Biochemist: The target is a DUF551 domain-containing protein from Eubacteriales: MAQWNKNTVPKCKDKTCSDEVLVTIEKQGWKGGTYRRVVKAVYIPYHHCTVEDMGWNMPDGVPDDWEYIEENDNWWIPQGWYEVCDYSPDDYSYFTVTDKVIAWMNLPKPYEPRLKQLN

The starting binder is a nanobody, numbered sequentially along its chain: QVQLQESGGGLVQPGGSLRLSCAASGFTSDNDGMSWVRQAPGEGREWVSSILGPKNFQFYAKSVKGRFTIARDNVKNTLYLLMDSLKSDDTAVYYCAKGHKEDGERRTSWGQGTQVTVSS

The predicted pose of the binder on its target:
Amino acid sequence: MAQWNKNTVPKCKDKTCSDEVLVTIEKQGWKGGTYRRVVKAVYIPYHHCTVEDMGWNMPDGVPDDWEYIEENDNWWIPQGWYEVCDYSPDDYSYFTVTDKVIAWMNLPKPYEPRLKQLN
Amino acid sequence: QVQLQESGGGLVQPGGSLRLSCAASGFTSDNDGMSWVRQAPGEGREWVSSILGPKNFQFYAKSVKGRFTIARDNVKNTLYLLMDSLKSDDTAVYYCAKGHKEDGERRTSWGQGTQVTVSS
């Protein structure tokens, strides 16, 4: 069985975010308990990616809690997890995860069909 | 020169939906950041949502997350805001904003705004 990683984050191979991974998030249930879901996400480390690292200019009216970099009129993208929505090969979207992320694991390899084996 | 024009506002009942559009024209870049910002009567401007980067990182104010969806169509140079489960607190003029550089300086272009009214 695959093992969940706790108290760590996936490594980043580019200056925007980590590779895609599975994360377990804890959510508040309707009846007052908690429940868990698995989503696909990437991670952005602290002070890793700026708006300019994403290749573009930021308009005024940004979130109040983004850390401004006065020296070059730029912002750090907040440290954290970002859920991946990929409806097609060319249609990716990333959303801030605000629920508690309690574990992550690498995506499993694709299932490989095989010929029926004679026993 | 970047010019922005919002549309799609209107009067809607609580729980209803609207889709706002923001058409951009002039010199634009697919990499420019875009945002929706709203202003209720007698209030300051409130950031609603932004879309950043070629990977379409989407950011939402806590008050709208789960109900609003930002999207853009870079072929049409159009930004969208799909608003679901509208509440009276969402009543405001909605502006789109686009970041760009002019003479090495960061600039923001704003549209004229579109009125959204949520009333019973």
């Amino acid at each position: 069985m695959a093992q969940w990683n706790k108290n760590t984050v996936p490594k980043c191979k580019d200056k925007t975010c980590s590779d895609e991974v599975l994360v377990t998030i804890e959510k508040q249930g309707w009846k007052g308990g908690t429940y868990r879901r698995v989503v696909k996400a990437v991670y952005i480390p602290y002070h890793h990616c700026t708006v300019e690292d994403m290749g573009w200019n930021m308009p005024d009216g940004v979130p109040d809690d983004w850390e401004y970099i006065e020296e070059n009129d730029n912002w750090w993208i907040p440290q954290g997890w970002y859920e991946v929505c990929d409806y097609s090969p060319d249609d990716y979207s990333y959303f801030t995860v605000t629920d508690k992320v309690i574990a992550w694991m690498n995506l499993p390899k694709p299932y490989e069909p095989r010929l029926k084996q004679l026993n | 020169q970047v010019q922005l024009q919002e549309s799609g506002g209107g009067l809607v009942q609580p729980g209803g939906s609207l889709r706002l559009s923001c058409a951009a024209s002039g010199f634009t870049s697919d990499n420019d950041g875009m945002s929706w910002v709203r202003q209720a009567p007698g209030e300051g401007r409130e950031w609603v949502s932004s879309i950043l980067g070629p990977k379409n990182f989407q950011f939402y104010a806590k008050s709208v997350k789960g109900r609003f969806t930002i999207a853009r169509d870079n072929v049409k140079n159009t930004l969208y805001l799909l608003m679901d489960s509208l509440k009276s607190d969402d009543t405001a003029v909605y502006y789109c904003a686009k970041g760009h550089k002019e003479d090495g300086e960061r600039r923001t272009s704003w549209g004229q705004g579109t009125q959204v009214t949520v009333s019973s």

Structural biologist: All structures and binding outcomes here are computed predictions, not measurements.

Biochemist: The first step puts tyrosine in place of the binder's Asn31, which grazes target Gly55, Trp56 and Asn57, and glutamine in place of Arg106, which forms a salt bridge with target Asp73. Would predicted binding differ?

Structural biologist: Yes, it is predicted to be far weaker, with no reliable placement on the target. Losing the charge pair in CDR3 is a plausible cause, though the CDR1 swap at 31 could contribute. The start remains our baseline.

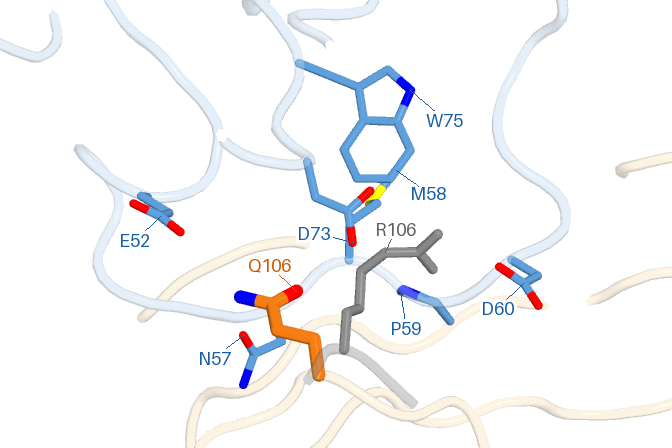
Glutamine (orange) in place of Arg106 (gray), overlaid on the earlier pose, with target residues in blue, including Asp60, Asp73 and Trp75. Dashes in these pictures mark polar contacts in a single prediction; only those that persist from model to model count as bonds in the text.

Biochemist: The binder's Asn56, in CDR2, shares a backbone hydrogen bond with target Tyr94. Does phenylalanine in its place leave predicted binding better or worse?

Structural biologist: Far better in the model, so this becomes the baseline. The backbone bond persists. Binder Asn31 gains a backbone bond with target Asn57, and Arg106 packs against target Met58. Binder Phe57 trades target Ile44 for Trp56, while Lys101 leaves target Asn57. The new ring makes no clear contact itself, so it may help by settling the loop.

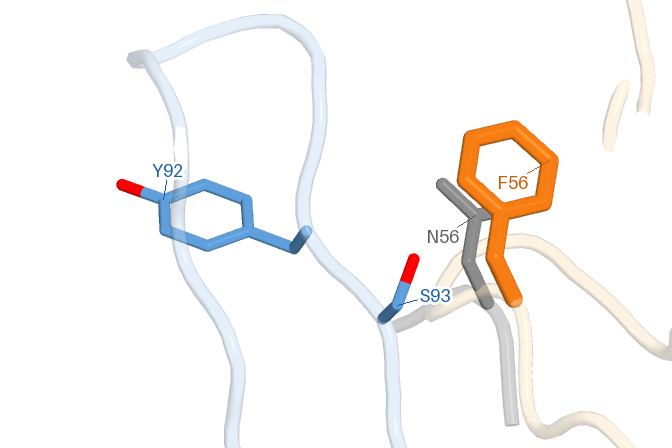
Phenylalanine in place of Asn56, beside target Tyr92 and Ser93.

Biochemist: Binder Gln58 hydrogen-bonds to target Ser93 and Tyr94 and rests on Phe95. Binder Thr108 lies against target Pro59 and hydrogen-bonds to Asp60. True or false: phenylalanine at 58 with valine at 108 weakens predicted binding.

Structural biologist: True, it is predicted to weaken greatly, and no convincing complex forms. Neither new side chain can hydrogen-bond, which probably matters, but I can't divide the blame.

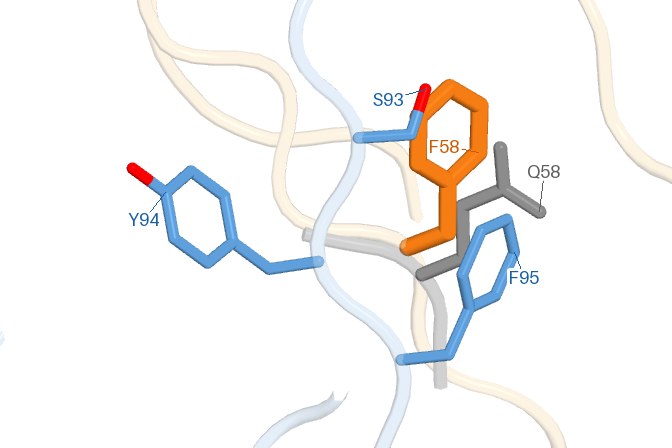
Phenylalanine in place of Gln58, with target Ser93, Tyr94 and Phe95.

Biochemist: Next comes glutamate in place of that same Gln58, and phenylalanine in place of CDR2's Leu52, which nestles against target Trp56, Met58 and Trp66. True or false: these would boost predicted affinity.

Structural biologist: False; computed affinity drops sharply, and the binder's position is uncertain. A ring might crowd the hydrophobic patch that leucine fits, or the new charge might be costly.

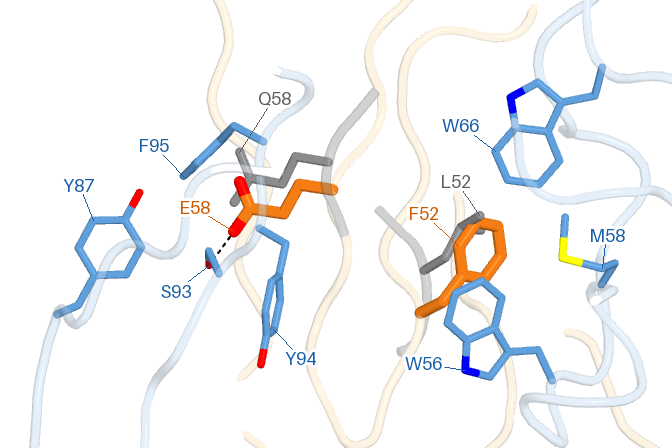
Glutamate in place of Gln58 and phenylalanine in place of Leu52, with target residues including Trp56, Trp66 and Ser93.

Biochemist: Now glutamate in place of Gln58 comes with tyrosine in place of His100, a CDR3 residue that only brushes target Asn57. Would the model bind any differently from the baseline?

Structural biologist: Yes, it is predicted to bind more strongly, and both swaps are carried forward. Glu58 keeps the bonds to target Ser93 and Tyr94, without the Phe95 packing. Tyr100 still only brushes target Asn57. Binder Asn31 now hydrogen-bonds to target Gly55 instead of packing there, Pro54 bonds to target Trp56, and Phe57 regains target Ile44, while Ser35 loses a bond to target Gly61. The benefit looks indirect, and this step alone credits neither swap.

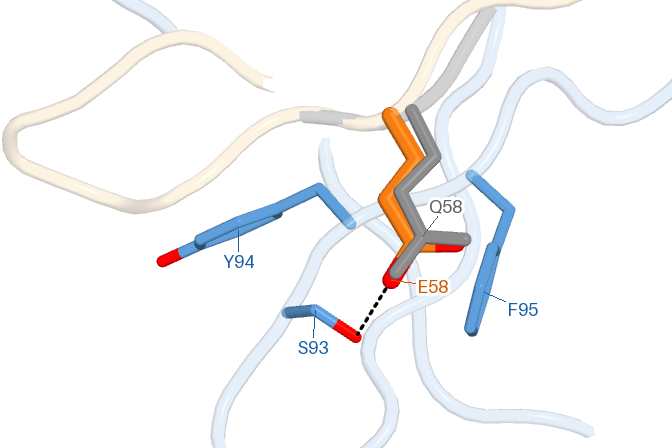
Glutamate in place of Gln58, beside target Ser93, Tyr94 and Phe95.

Biochemist: Binder Lys55 leans on target Tyr94, and Gly99 skims target Asn57, Met58 and Pro59. Tell me whether tryptophan at 55 with histidine at 99 leaves predicted binding better or worse.

Structural biologist: Much worse, by a prediction that yields no dependable pose. Both swaps add bulk, and I suspect room is scarce beside the glycine.

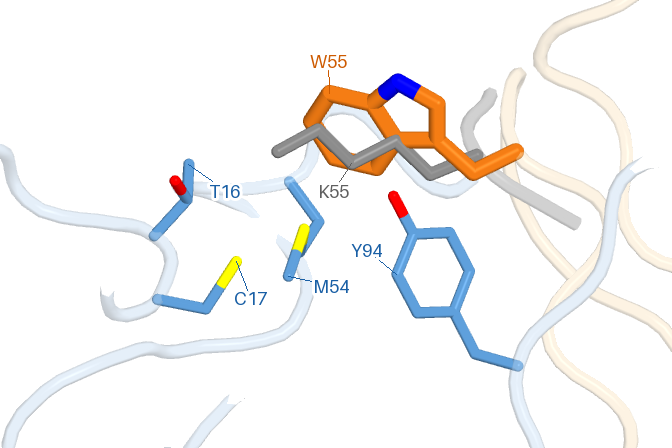
Tryptophan in place of Lys55, overlaid on the earlier pose, with target Thr16, Cys17, Met54 and Tyr94.

Biochemist: Take aspartate in place of Leu52, by the target's two tryptophans, and isoleucine in place of Phe56, the backbone partner of target Tyr94. True or false: the modelled binder gets weaker.

Structural biologist: True, far weaker in the prediction, with no settled docking. Burying a carboxylate among tryptophans and methionine is probably expensive, although isoleucine may hurt too.

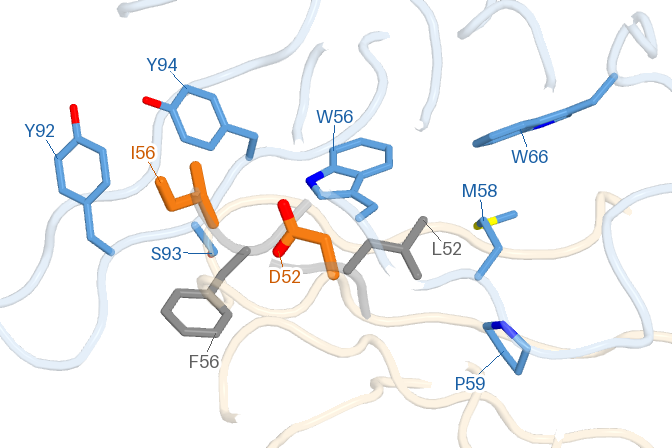
Aspartate in place of Leu52 and isoleucine in place of Phe56, overlaid on the earlier pose, near target Trp56, Trp66 and Tyr94.

Biochemist: Binder Lys55 and Phe56 both contact target Tyr94. True or false: valine at 55 with leucine at 56 would raise predicted affinity.

Structural biologist: False; expected affinity falls a long way. Neither new residue holds a consistent contact. Binder Pro54 loses its bond to target Trp56, and Arg106 stops packing against target Met58 and Trp75, suggesting that a disturbance in CDR2 reaches CDR3.

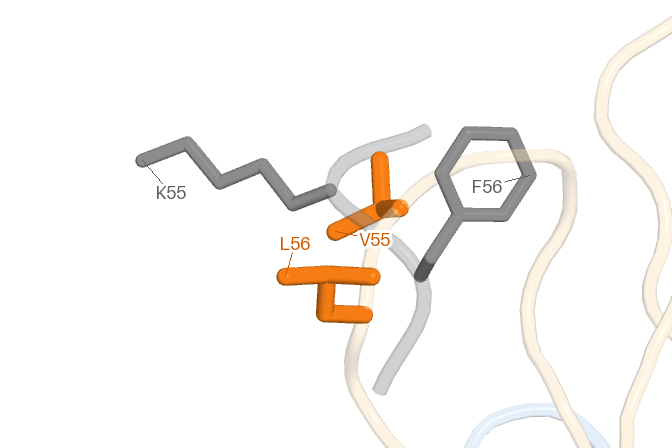
Valine in place of Lys55 and leucine in place of Phe56, with the old binder overlaid on the new pose and no target residue close enough to draw.

Biochemist: Binder Ala97, at the base of CDR3, lightly touches target Pro59. Would leucine in its place alter predicted binding?

Structural biologist: Yes, modelled binding is much weaker, with no trustworthy arrangement of the pair. Such a faint contact explains little; leucine may overfill the space beneath the loop.

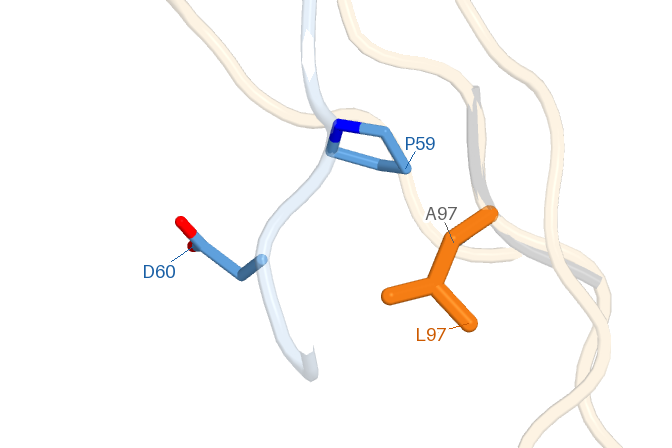
Leucine in place of Ala97, overlaid on the earlier pose, near target Pro59 and Asp60.

Biochemist: What about leucine in place of Phe56 by itself, at the backbone link to target Tyr94? Is predicted binding better or worse?

Structural biologist: Far worse, as computed. Leucine keeps that link and even packs against target Ser93, but binder Pro54 loses its bond to target Trp56. Hydrophobicity alone seems insufficient here; phenylalanine's shape may be what supports the loop.

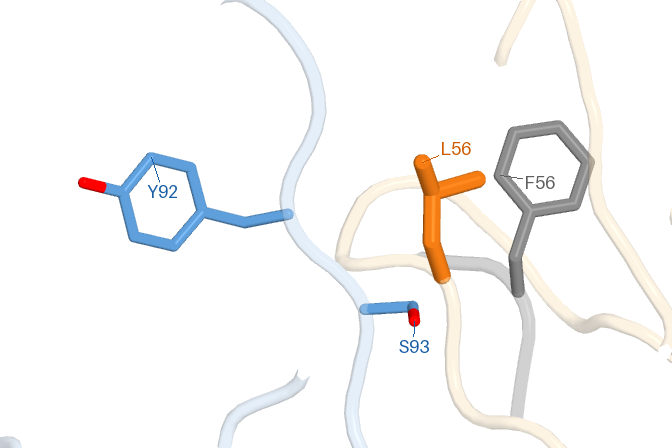
Leucine in place of Phe56, beside target Tyr92 and Ser93.

Biochemist: Binder Gly33, in CDR1, pairs its backbone with target Asn57, and Leu52 sits on the target's tryptophan patch. True or false: phenylalanine in place of both weakens predicted binding.

Structural biologist: True, the predicted loss is large, and no clear binding mode emerges. Either ring could obstruct the close approach that backbone pairing needs.

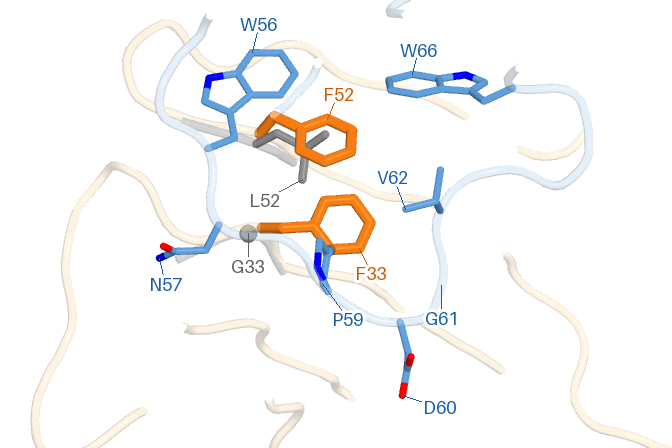
Phenylalanines in place of Gly33 and Leu52, with target residues including Trp56, Asn57 and Trp66.

Biochemist: Suppose asparagine returns in place of Phe56, opposite target Tyr94, with valine in place of Thr108, which hydrogen-bonds to target Asp60. True or false: predicted affinity rises.

Structural biologist: False; it is predicted to fall steeply, and the binder shifts. Asn56 keeps the backbone bond and adds contacts with target Tyr92 and Ser93. Val108, lacking a hydroxyl, leaves target Asp60 for Met58. Despite some gains elsewhere, binder Asn31 and Asp32 lose hydrogen bonds to the target loop at Gly55 and Asn57. The new contacts apparently don't compensate.

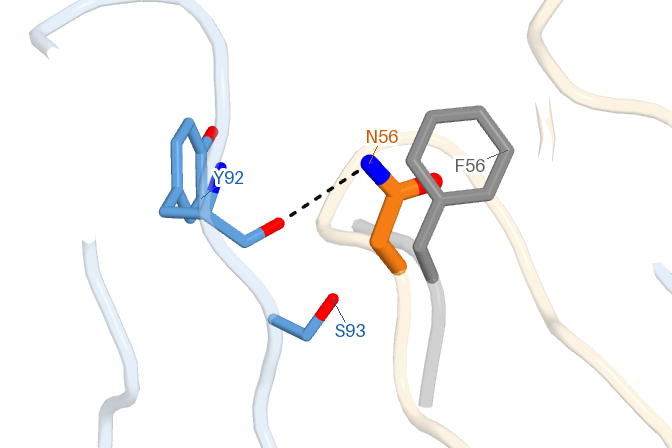
Asparagine in place of Phe56, beside target Tyr92 and Ser93.

Biochemist: Binder Phe59, in CDR2, presses against target Trp56, Trp66 and Tyr82. Would glycine in its place change predicted binding?

Structural biologist: Yes, it is expected to be far weaker. Glycine holds no lasting contact, the binder moves, and its Pro54, Phe56 and Phe57 each lose an interaction. The ring likely anchors CDR2 in that aromatic cluster, and glycine may also loosen the backbone.

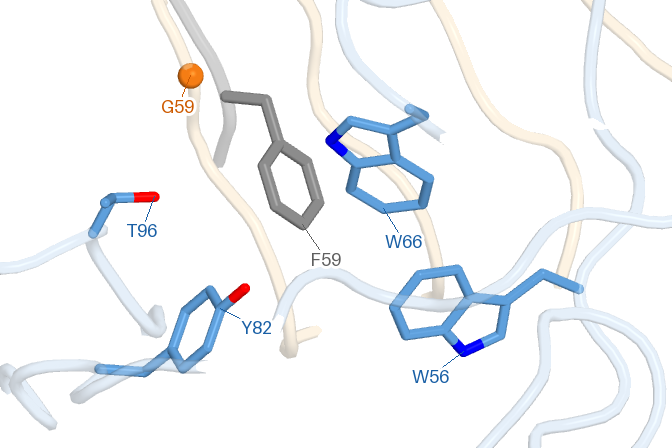
Glycine in place of Phe59, with target Trp56, Trp66, Tyr82 and Thr96.

Biochemist: Binder Tyr100 scarcely reaches target Asn57. Tell me whether restoring histidine leaves predicted binding better or worse.

Structural biologist: Much worse in the model, which cannot place the binder securely. So tyrosine matters, at least alongside Glu58, though its contacts don't explain why. The earlier variant with Phe52 and Glu58 also had histidine here, so its loss need not come from Phe52.

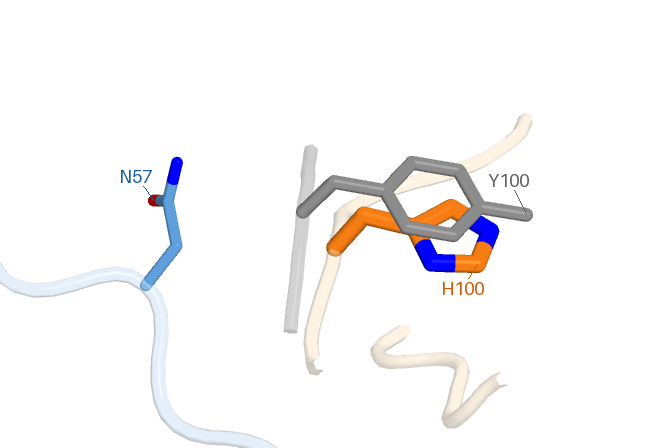
Histidine in place of Tyr100, overlaid on the earlier pose, near target Asn57.

Biochemist: Consider tryptophan in place of Phe56, opposite target Tyr94, and methionine in place of Phe59, in the aromatic cluster. True or false: predicted binding weakens.

Structural biologist: True, by a wide computed margin. The new tryptophan keeps the backbone bond, but Met59 reaches only target Trp66. Binder Val37 and Trp110 gain packing against target Gly61, while Pro54 and Phe57 each lose a contact. Methionine probably covers the cluster less well than a ring, though tryptophan may share the blame.

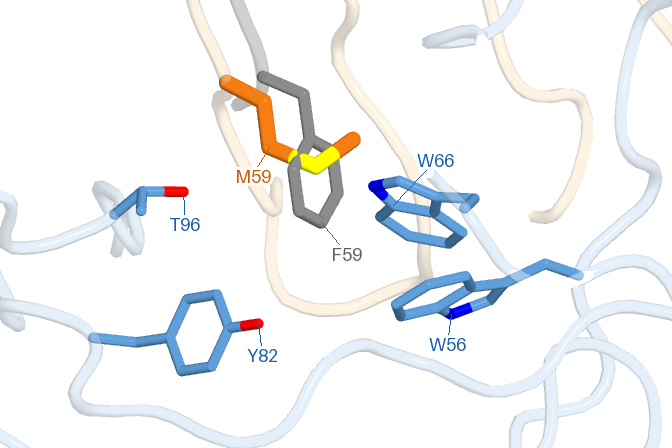
Methionine in place of Phe59, with target Trp56, Trp66, Tyr82 and Thr96.

Biochemist: Binder Gly99 just skims target Asn57, Met58 and Pro59. True or false: arginine in its place would boost predicted affinity.

Structural biologist: False; modelled affinity plunges, leaving no credible pose. The long, charged side chain probably has nowhere to fit, even with target Asp60 nearby.

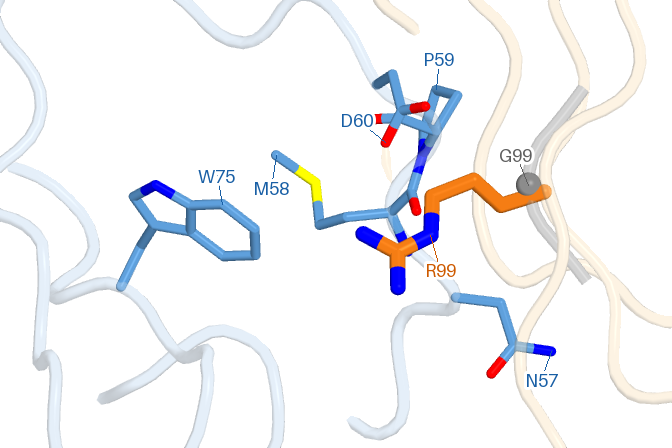
Arginine in place of Gly99, overlaid on the earlier pose, with target Asn57, Met58, Pro59, Asp60 and Trp75.

Biochemist: Would serine in place of Gly99, beside that same target loop, make any predicted difference?

Structural biologist: Yes, predicted binding is again far weaker. Serine packs against target Asn57, but the binder shifts, gaining some packing elsewhere while its Asn31 and Asp32 lose hydrogen bonds. Together with histidine and arginine, this suggests that the position needs glycine's tiny size or its backbone freedom.

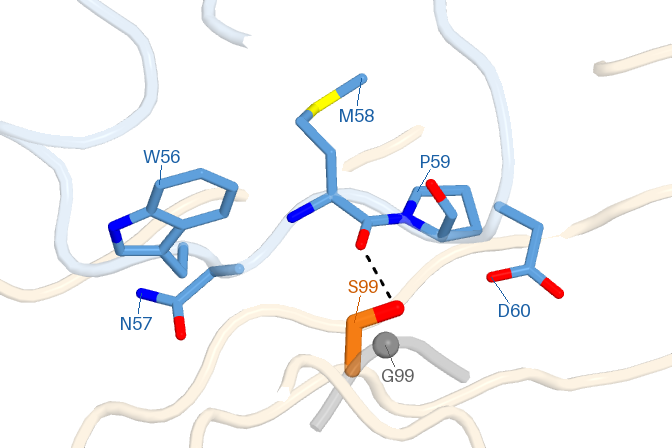
Serine in place of Gly99, with the target's Trp56 through Asp60.

Biochemist: Take proline in place of Leu52, on the tryptophan patch, and aspartate in place of Glu58, which bonds to target Ser93 and Tyr94. Is predicted binding better or worse?

Structural biologist: Far worse in the prediction, with no well-defined complex. Proline may distort CDR2, and the shorter aspartate may miss target Ser93; their effects can't be separated.

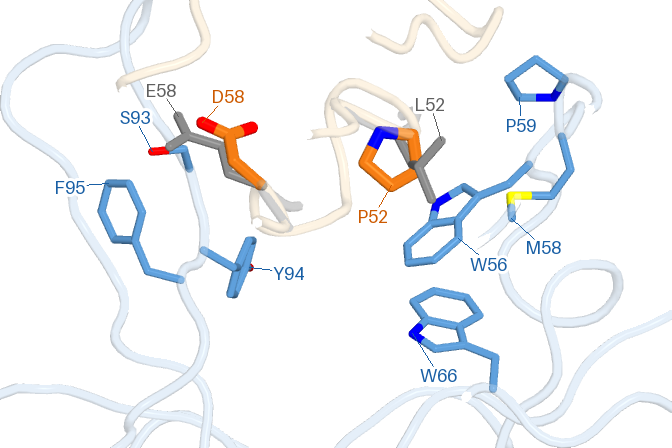
Proline in place of Leu52 and aspartate in place of Glu58, overlaid on the earlier pose, near target Trp56, Trp66, Ser93 and Tyr94.

Biochemist: Which design comes out best?

Structural biologist: The one with phenylalanine in place of Asn56, glutamate in place of Gln58 and tyrosine in place of His100. It has a confidently modelled interface and is predicted to bind far better than the start: QVQLQESGGGLVQPGGSLRLSCAASGFTSDNDGMSWVRQAPGEGREWVSSILGPKFFEFYAKSVKGRFTIARDNVKNTLYLLMDSLKSDDTAVYYCAKGYKEDGERRTSWGQGTQVTVSS

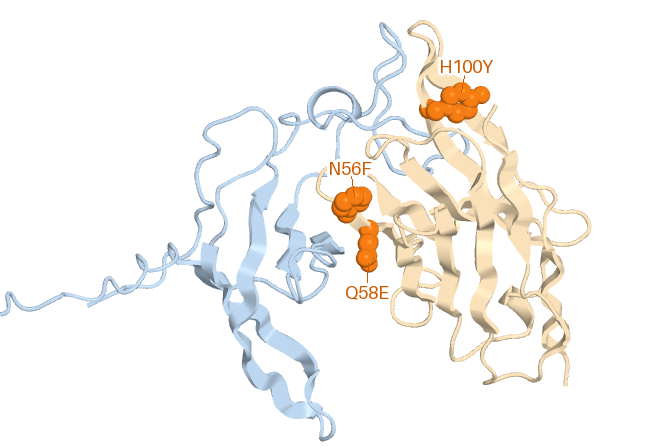
The whole final complex, with the target pale blue, the binder pale orange and side chains that differ from the start as orange spheres.

Biochemist: So what does this target want from a binder?

Structural biologist: The predictions favor a CDR2 that pairs its backbone with the target strand at Tyr94 and covers the neighboring hydrophobic surface. Binder Leu52, Phe57 and Phe59 supply that cover, around target Trp56, Trp66 and Tyr82. Phenylalanine is the best residue tried at binder position 56, and a polar side chain at 58 reaches target Ser93, with glutamate favored only alongside Tyr100.

Along the target loop from Gly55 to Asp60, they favor hydrogen bonds from binder Asn31, Asp32, Gly33 and Thr108, plus the positive charge of Arg106 between target Asp60 and Asp73. The binder's framework Trp47 and Trp110 add packing, though neither is varied here.

They argue against enlarging binder Ala97 or Gly99, stripping the ring from Phe56 or Phe59, and returning Tyr100 alone to histidine. Replacing Leu52, Arg106 or Thr108 also looks risky, but that evidence comes only from paired swaps.